Human thymidylate kinase is the enzyme that phosphorylates dTMP to dTDP, a step in supplying thymidine nucleotides for DNA synthesis. The site considered here is a mostly helical surface, with a few loop residues, that mixes nonpolar, polar and charged side chains. The binder is a helical minibinder of 85 residues.

Target sequence: AARRGALIVLEGVDRAGKSTQSRKLVEALCAAGHRAELLRFPERSTEIGKLLSSYLQKKSDVEDHSVHLLFSANRWEQVPLIKEKLSQGVTLVVDRYAFSGVAFTGAKENFSLDWCKQPDVGLPKPDLVLFLQLQLADAAKRGAFGHERYENGAFQERALRCFHQLMKDTTLNWKMVDASKSIEAVHEDIRVLSEDAIRTATEKPLGELWK

Starting binder sequence: MSEEEDQRLVDKGKYKFYLKFYNVLLAVYKAGEVIDAKLLLMLINVFIRKAKRLYKRTKSEKVKKLIKQWKELRKLYEEVYKAQQ

Predicted complex (target, then binder):
Amino acid sequence: AARRGALIVLEGVDRAGKSTQSRKLVEALCAAGHRAELLRFPERSTEIGKLLSSYLQKKSDVEDHSVHLLFSANRWEQVPLIKEKLSQGVTLVVDRYAFSGVAFTGAKENFSLDWCKQPDVGLPKPDLVLFLQLQLADAAKRGAFGHERYENGAFQERALRCFHQLMKDTTLNWKMVDASKSIEAVHEDIRVLSEDAIRTATEKPLGELWK
Amino acid sequence: MSEEEDQRLVDKGKYKFYLKFYNVLLAVYKAGEVIDAKLLLMLINVFIRKAKRLYKRTKSEKVKKLIKQWKELRKLYEEVYKAQQ
Repeated sequence: AARRGALIVLEGVDRAGKSTQSRKLVEALCAAGHRAELLRFPERSTEIGKLLSSYLQKKSDVEDHSVHLLFSANRWEQVPLIKEKLSQGVTLVVDRYAFSGVAFTGAKENFSLDWCKQPDVGLPKPDLVLFLQLQLADAAKRGAFGHERYENGAFQERALRCFHQLMKDTTLNWKMVDASKSIEAVHEDIRVLSEDAIRTATEKPLGELWK
Repeated sequence: MSEEEDQRLVDKGKYKFYLKFYNVLLAVYKAGEVIDAKLLLMLINVFIRKAKRLYKRTKSEKVKKLIKQWKELRKLYEEVYKAQQ
């Protein structure tokens, strides 16, 4: 039987380098002979994604529970593709996943983490979740946050607390990555961890998140 | 795996996704937690269109049943929307 690819997720606060590191990882894995592809959430190209993009750009306002469900649906609509690619032996590197969705809604007032998790229960379970750790003060030094919704330091602080709660789940393979190092050093840390995850992914079937 | 077998797996996954979110939105309705009915109606219509496309491709009776379920849910949400006016 063909070996499945690994599902590798990068998470972290804004300006932690997720997009740069995700792209470098896919390039390095392909150069090493793996089949690897990049995904990101939100996926803005779909009908649901276009609603999310308008919301994030502040071109529309959306009620908090509704937008949470839209973000989750945006992930779920990619699940058939994710499962197909993994079954074909393609490793998927994903820039933001359910953890961002939960953390950003959980950073809002009067949302329990349990409620925030429920729509994403059953998604493909990552084989590796890389959390790019960077002090928020150091993230601010990397340049101003953008102008989209959620791109401000106070909100990012609250989201970081939610991420820390999610990291307590020992059923997930969380790995902390010191993102304050040089781009190349961070990349090397991520690459080694990712190679390990790919090697072991074929030893077990793809799991289901939060079940 | 042949292209036909790959497409069957994708179609099965799409069905499960549409069913999952039917159940989520039904639960939201039953809990009385519908706050933005207009936006959720837009989402329901997206799912109905996606399910109809899946039916045209598969001719699956369970997909046809799911479309009916989504349409009934749409009616429930339309009543909520009217009440919010």

All structures and binding outcomes described here are computed predictions, not measurements. Each round applies one or more edits to the running best and is compared with it. At the outset the running best is the starting design, which has no reliably predicted position on the target.

Round 1 makes the edit V10->L in the binder's first helix, and is expected to leave affinity about the same. Leucine adds one carbon to an already nonpolar side chain. Neither version can be placed on the target with confidence, so there are no contacts to compare, and V10 is kept.

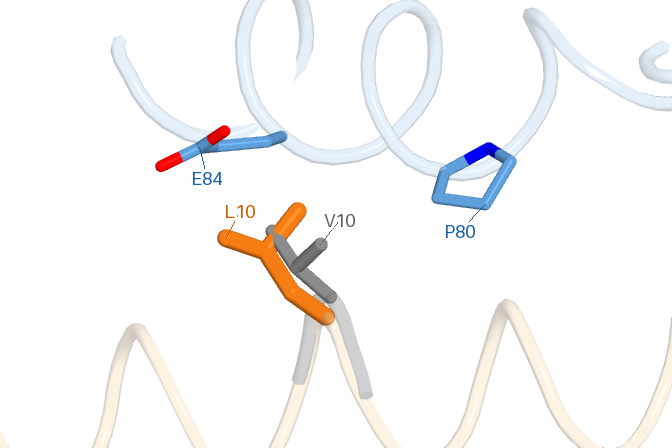
Close-up of V10->L, with the old side chain in gray, the new one in orange and target residues P80 and E84 in blue. Here and below, any dashes link polar atoms that lie close in one sampled model; the text goes by what most predictions agree on, which may be fewer bonds.

Round 2 combines G13->I in the first helix with I35->R and D36->H in the loop that follows it. The set is expected to reduce affinity, though with some doubt. It adds bulk to the helix and makes the loop more positive, but the binding mode remains uncertain and offers no structural explanation. None of the edits is retained.

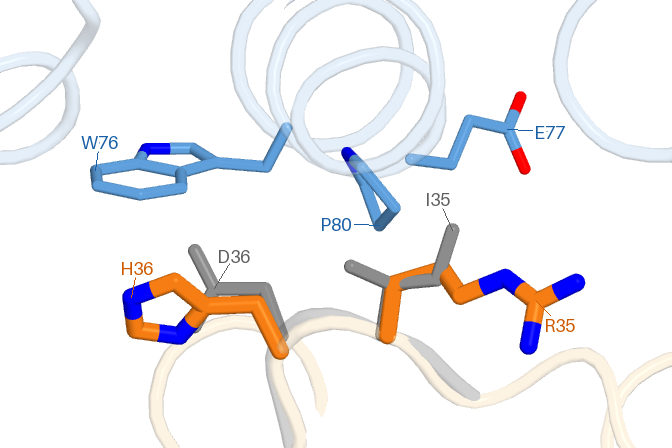
I35->R and D36->H with target W76, E77 and P80, the old binder laid onto the new pose.

In round 3, F17->Y in the first helix is tentatively expected to reduce affinity. Tyrosine keeps the aromatic ring and adds a hydroxyl group. Without a dependable model of the complex, the surroundings of that hydroxyl are unknown, and the edit is dropped.

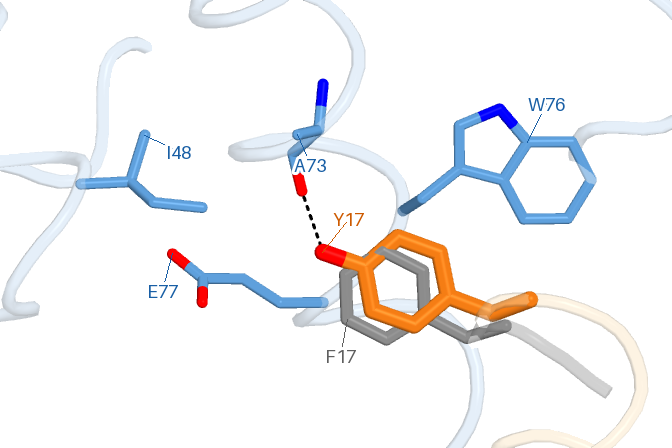
F17->Y shown with target I48, A73, W76 and E77.

Round 4 tries F17->K at the same position, and this is also expected, with similar uncertainty, to reduce affinity. A flexible, positively charged chain replaces the nonpolar ring, but again there are no trustworthy contacts to interpret. The starting design remains the running best.

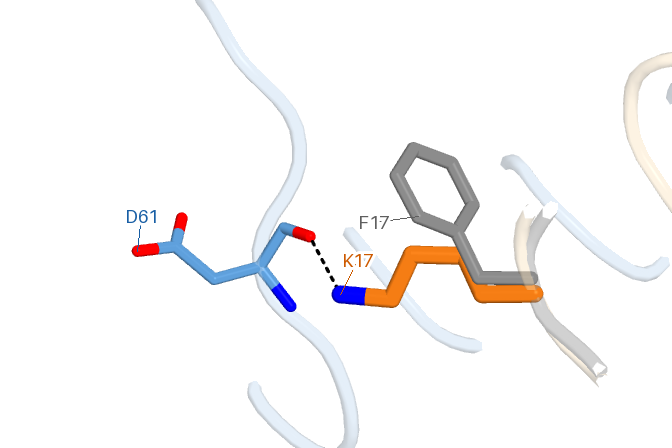
F17->K with target D61, the old binder superimposed on the new pose.

Round 5 introduces G13->W and K20->H in the first helix and V46->I in the second. Together they are expected to enhance affinity greatly, and the binder now takes up a defined position on the target. Binder W13 lies against target P80, K83 and E84, offering a broad ring where glycine has no side chain. Binder H20 rests on target W76 and hydrogen bonds both to that residue and to the backbone of target P119. Binder I46 meets target E47 and I48.

Each edit has a plausible benefit. Tryptophan can cover a proline ring and the aliphatic stems of charged residues, histidine combines a flat face with directional hydrogen bonds, and isoleucine reaches farther than valine. Because they arrive together, none can be credited alone. This variant becomes the running best.

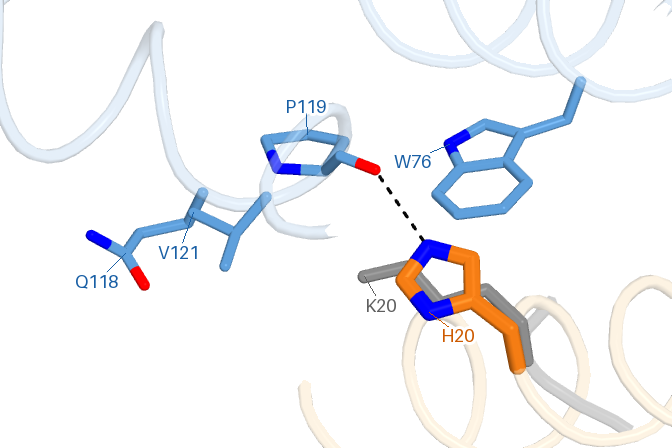
K20->H shown with target W76, Q118, P119 and V121.

In round 6, the first-helix charge reversal K16->E is expected to enhance affinity. The lysine has no persistent partner on the target, whereas the glutamate just reaches target K83. Elsewhere, binder L43 gains contact with target L70 and A73, and binder D6 no longer sits near the similarly charged target E84. A reasonable inference is that a negative charge suits the neighborhood of K83 better than a positive one, even with so little direct contact. The edit joins the running best.

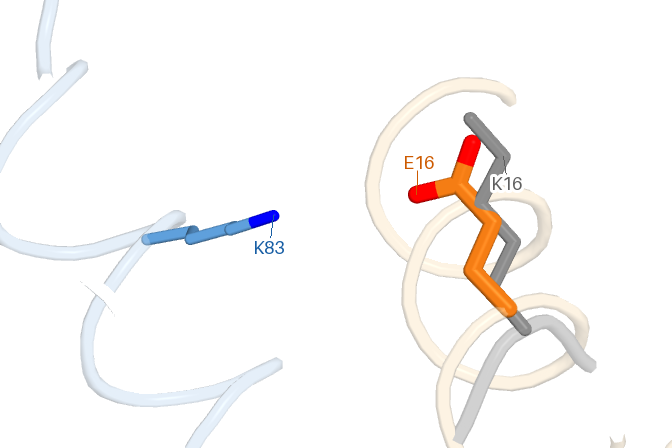
K16->E shown with target K83.

Round 7 makes the loop edit D36->Q, which is expected to reduce affinity. The aspartate only grazes target S66, while the longer, neutral glutamine lies against target E63 and hydrogen bonds to its backbone. Binder L39 and L40 pick up target V62 and S66, respectively, and binder L43 loses target L70. These changes do not readily explain the result, and they show that an added hydrogen bond need not improve a design. D36 stays.

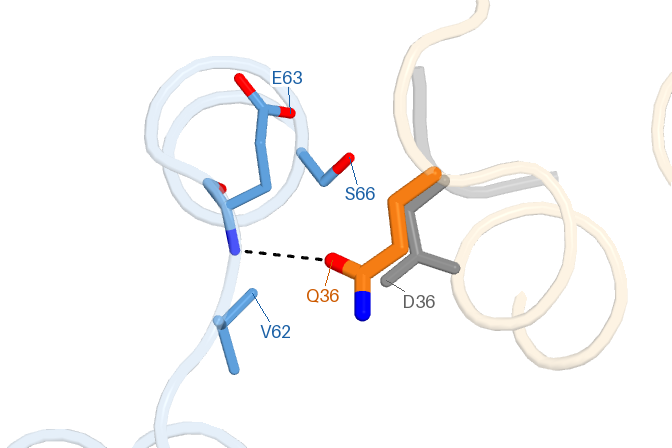
D36->Q shown with target V62, E63 and S66.

Round 8 brings together W13->N and F21->M in the first helix and I35->K in the loop, a combination expected to reduce affinity. Binder N13 keeps target P80 but gives up K83 and E84. Binder M21 keeps target A73 and W76 but not S72, and binder K35 meets target E63 and H65 as the isoleucine does. The hydrogen bond from binder E33 to target W115 disappears, as does the packing of binder V24 and L43 on target P119 and A73, although binder L39 gains target V62. Reduced coverage of the site may account for the decline, but this round alone cannot assign it to one edit. All three are set aside.

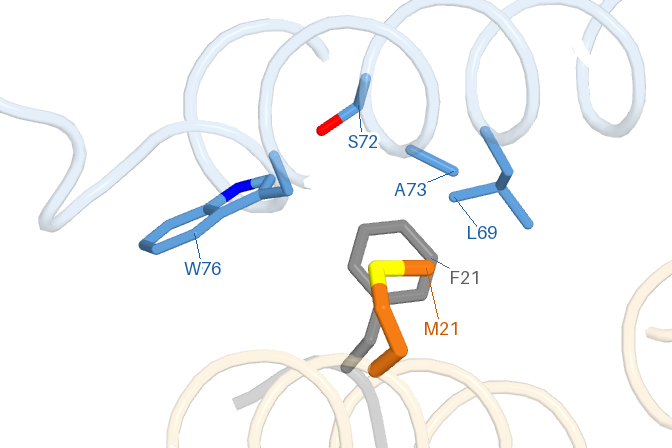
F21->M shown with target L69, S72, A73 and W76.

Round 9 shortens a loop side chain with I35->V, and no appreciable change in affinity is expected. Valine retains target E63 but no longer reaches H65. Binder L43 loses target L70 and A73, binder L40 gains target S66, and binder D6 returns to the vicinity of target E84. These shifts appear tolerable, which cautions against attributing round 6 to the L43 and D6 changes alone. The running best keeps I35.

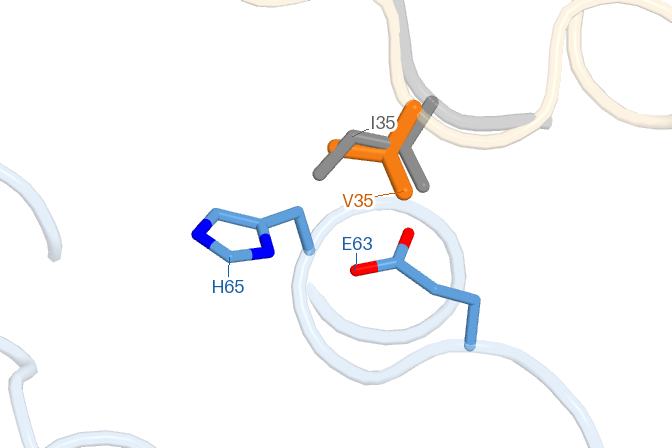
I35->V shown with target E63 and H65.

In round 10, H20->M in the first helix accompanies L39->V and L43->I in the second. The edits are expected to reduce affinity sharply, and the binder sits differently on the target. Binder M20 contacts target L69 and P119, without the histidine's hydrogen bonds or its packing on target W76. Position 39 leaves target L70 and only brushes S60, D61 and V62, while position 43 keeps target L70 but loses I48 and A73. Removing the histidine is one plausible cause. Another is the introduction of two beta-branched residues, which favor a helix less than leucine does. The variant is discarded.

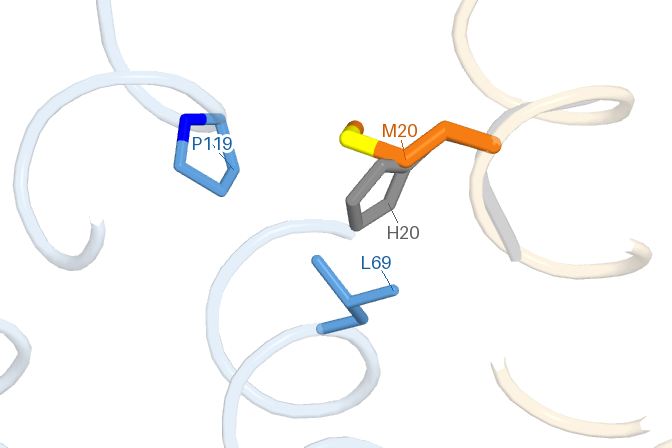
H20->M with target L69 and P119, the old binder laid onto the new pose.

Round 11 applies H20->W in the first helix with I46->N and K50->R in the second, and is expected to reduce affinity by a wide margin. In the running best, binder H20 hydrogen bonds to target W76 and the P119 backbone, binder I46 rests on target E47, and binder K50 forms a salt bridge with target E77. After the edits, no reliable binding arrangement is predicted. Tryptophan may be too large for the histidine's place, asparagine gives up nonpolar surface, and arginine keeps the charge but changes its geometry. Their effects cannot be separated, and none is carried forward.

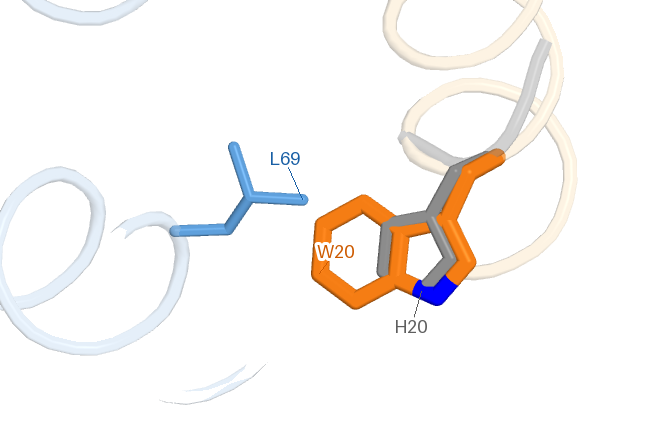
H20->W with target L69, the old binder overlaid on the new pose.

The edit in round 12, L40->Q in the second helix, is expected to reduce affinity. Glutamine still lies against target L69 and adds a hydrogen bond to target S66. Binder D36 and L39 gain target E63 and V62, while binder L43 loses target A73 and binder D6 approaches target E84. The new hydrogen bond may not repay the cost of removing an amide from water and setting it beside a leucine. L40 is retained.

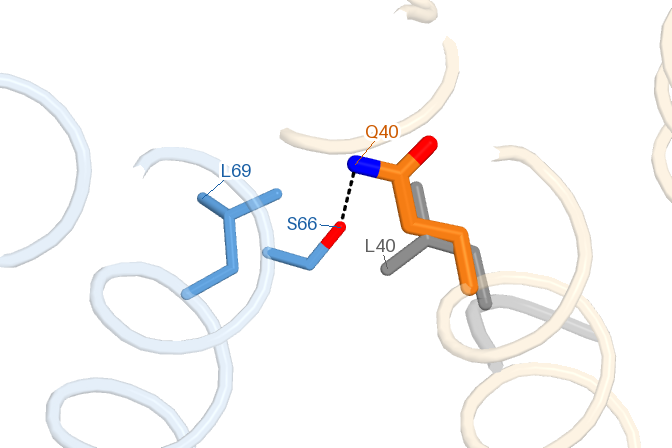
L40->Q shown with target S66 and L69.

Round 13 makes the edit V28->W toward the end of the first helix, which is expected to reduce affinity substantially. Valine makes only glancing contact with target L69, whereas tryptophan spreads over H65, L69 and W115. Binder F21, V24 and L25 also come into contact with target L69. However, the hydrogen bonds from binder H20 to target W76 and from binder E33 to target W115 are lost, along with the contact between binder V24 and target P119. The large ring seems to gain its own packing by disturbing the fit of its neighbors. V28 is kept.

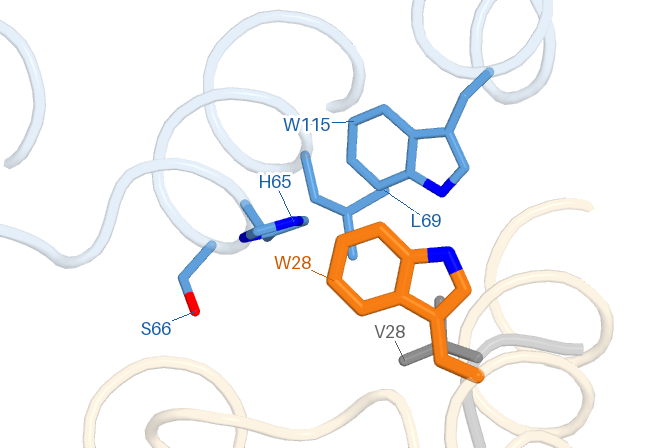
V28->W shown with target H65, S66, L69 and W115.

Round 14 repeats F21->M and I35->K, now with K65->E in the binder's third helix. Affinity is expected to stay roughly level. As before, binder M21 contacts target A73 and W76 but not S72, and binder K35 preserves the contacts with target E63 and H65. Binder position 65 has no lasting contact in either form, and binder L43 loses target L70 and A73. Since the two shared edits are tolerated here, W13->N is the likeliest source of the decline in round 8, provided K65->E is not compensating. The running best is unchanged.

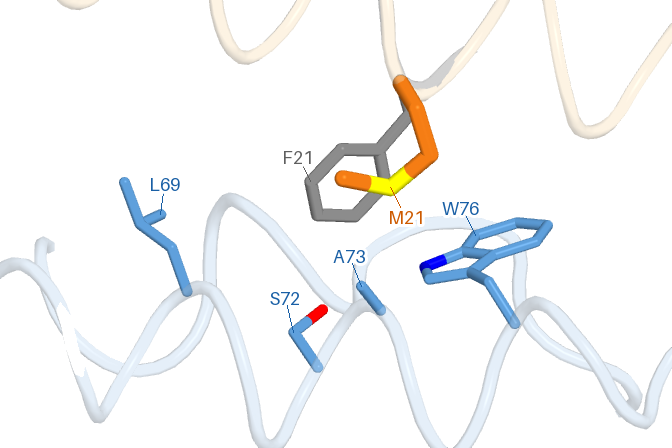
Close-up of F21->M with target L69, S72, A73 and W76.

In round 15, F17->A in the first helix is expected to enhance affinity. The phenylalanine lies against target W76 and E77, while the alanine touches P80 instead. Binder V28 now packs against target L69, binder I46 against target I48, and binder K50 against target E77, though binder L43 loses target L70. Removing the ring may let both helices settle more closely, and alanine also favors helix formation. A preference for a small residue fits the probable setbacks with tyrosine and lysine, although those come from the starting background. This variant becomes the running best.

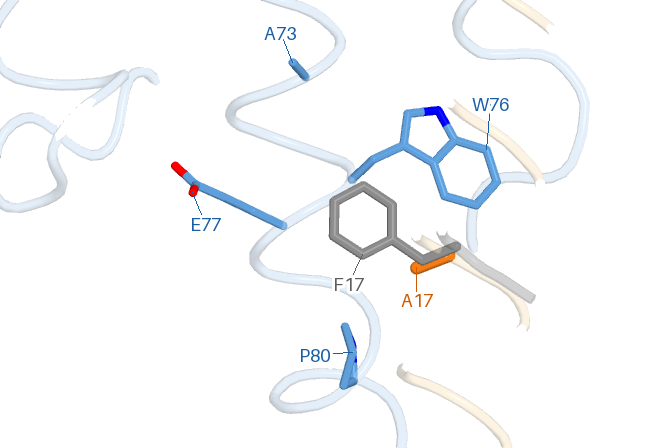
F17->A shown with target A73, W76, E77 and P80.

Round 16 combines D6->R and A17->P in the first helix with K62->E in the third, and is expected to reduce affinity. Binder R6 forms a salt bridge with target E84, where the aspartate has no consistent contact. Binder P17 adds target W76 and E77 to P80, and binder position 62 has no steady partner before or after. Other gains include a salt bridge from binder E16 to target K83, but binder W13 and K14 both lose target P80, and binder V28 loses target L69. Proline lacks a backbone amide hydrogen and may distort the helix, though its effect is not isolated here. The edits are not kept.

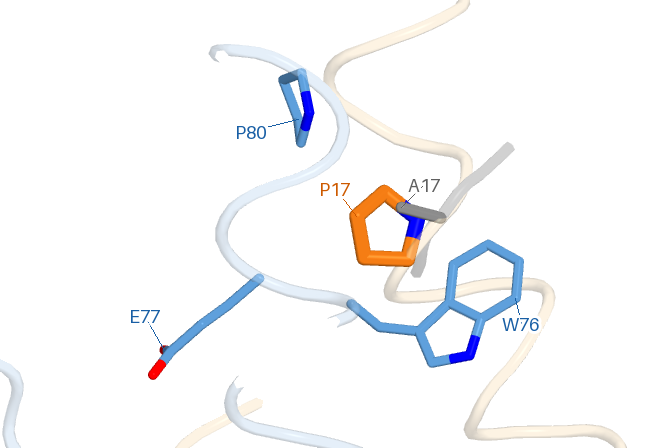
A17->P shown with target W76, E77 and P80.

With F47->M in the second helix, round 17 is expected to have little effect on affinity. The phenylalanine contacts target A73, whereas the methionine finds no stable partner. Binder A17 loses target P80, while binder F21 gains target L69, and binder D36 gains packing on target E63 and a hydrogen bond from its own backbone to target S66. The ring's contact appears either minor or offset by these adjustments. F47 remains.

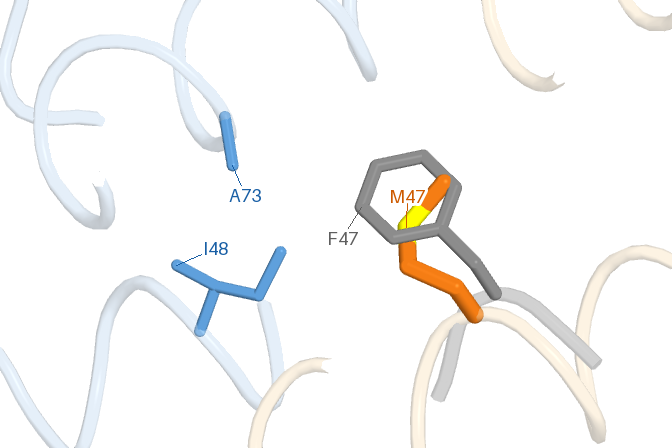
F47->M shown with target I48 and A73.

Round 18 makes the first-helix edit K14->F, and affinity is expected to be essentially unchanged. Both side chains rest against target P80. The aliphatic part of lysine may already supply what this contact needs, leaving little for an aromatic ring to add. The running best keeps K14.

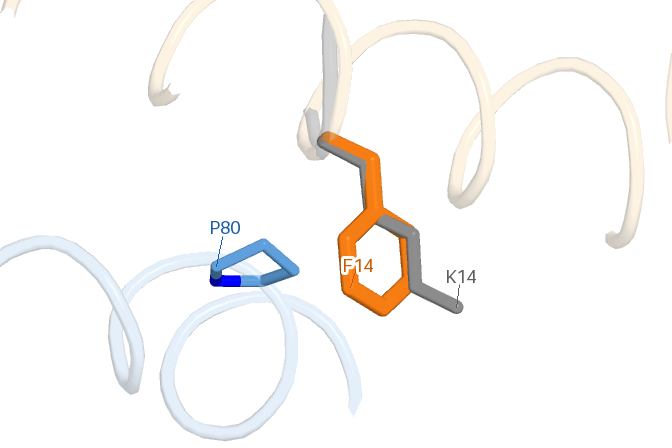
K14->F shown with target P80.

The best design overall is the variant from round 15, which carries G13->W, K16->E, F17->A, K20->H and V46->I. Together these edits are expected to enhance affinity greatly over the starting design, and the interface is predicted with confidence.

Final binder sequence: MSEEEDQRLVDKWKYEAYLHFYNVLLAVYKAGEVIDAKLLLMLINIFIRKAKRLYKRTKSEKVKKLIKQWKELRKLYEEVYKAQQ

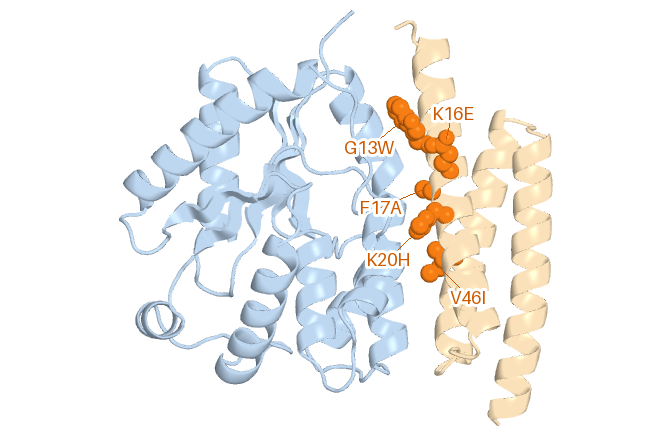
The whole final complex, with the target in pale blue, the binder in pale orange and the side chains that differ from the start as orange spheres.

Against this target, the predictions favor two helices that lay closely fitted nonpolar side chains across the site, supported by a few specific polar interactions. On the binder's first helix, they favor a broad aromatic residue at position 13 over target P80, K83 and E84, an acidic residue at 16 near target K83, and a small, helix-compatible residue at 17. Histidine at 20 supplies hydrogen bonds to target W76 and the P119 backbone. Both variants that replace it fare much worse, although each carries other edits. Position 21 covers target A73 and W76 with either phenylalanine or methionine, and position 28 does better with a compact valine beside target L69 than with tryptophan.

On the second helix, binder L39, L40, M42, L43 and I46 form a nonpolar face against target I48, L51, L69, L70 and A73. Binder R49 and K50 pair with target E47 and E77, and binder E33 in the loop hydrogen bonds to target W115. Binder positions 14, 35 and 47 each tolerate some variation. The predictions disfavor bulk at 17 or 28, glutamine at 36 or 40, and possibly proline within the first helix. They also argue against adding a local contact at the expense of the hydrogen bonds and packing around target W76, P80, W115 and P119.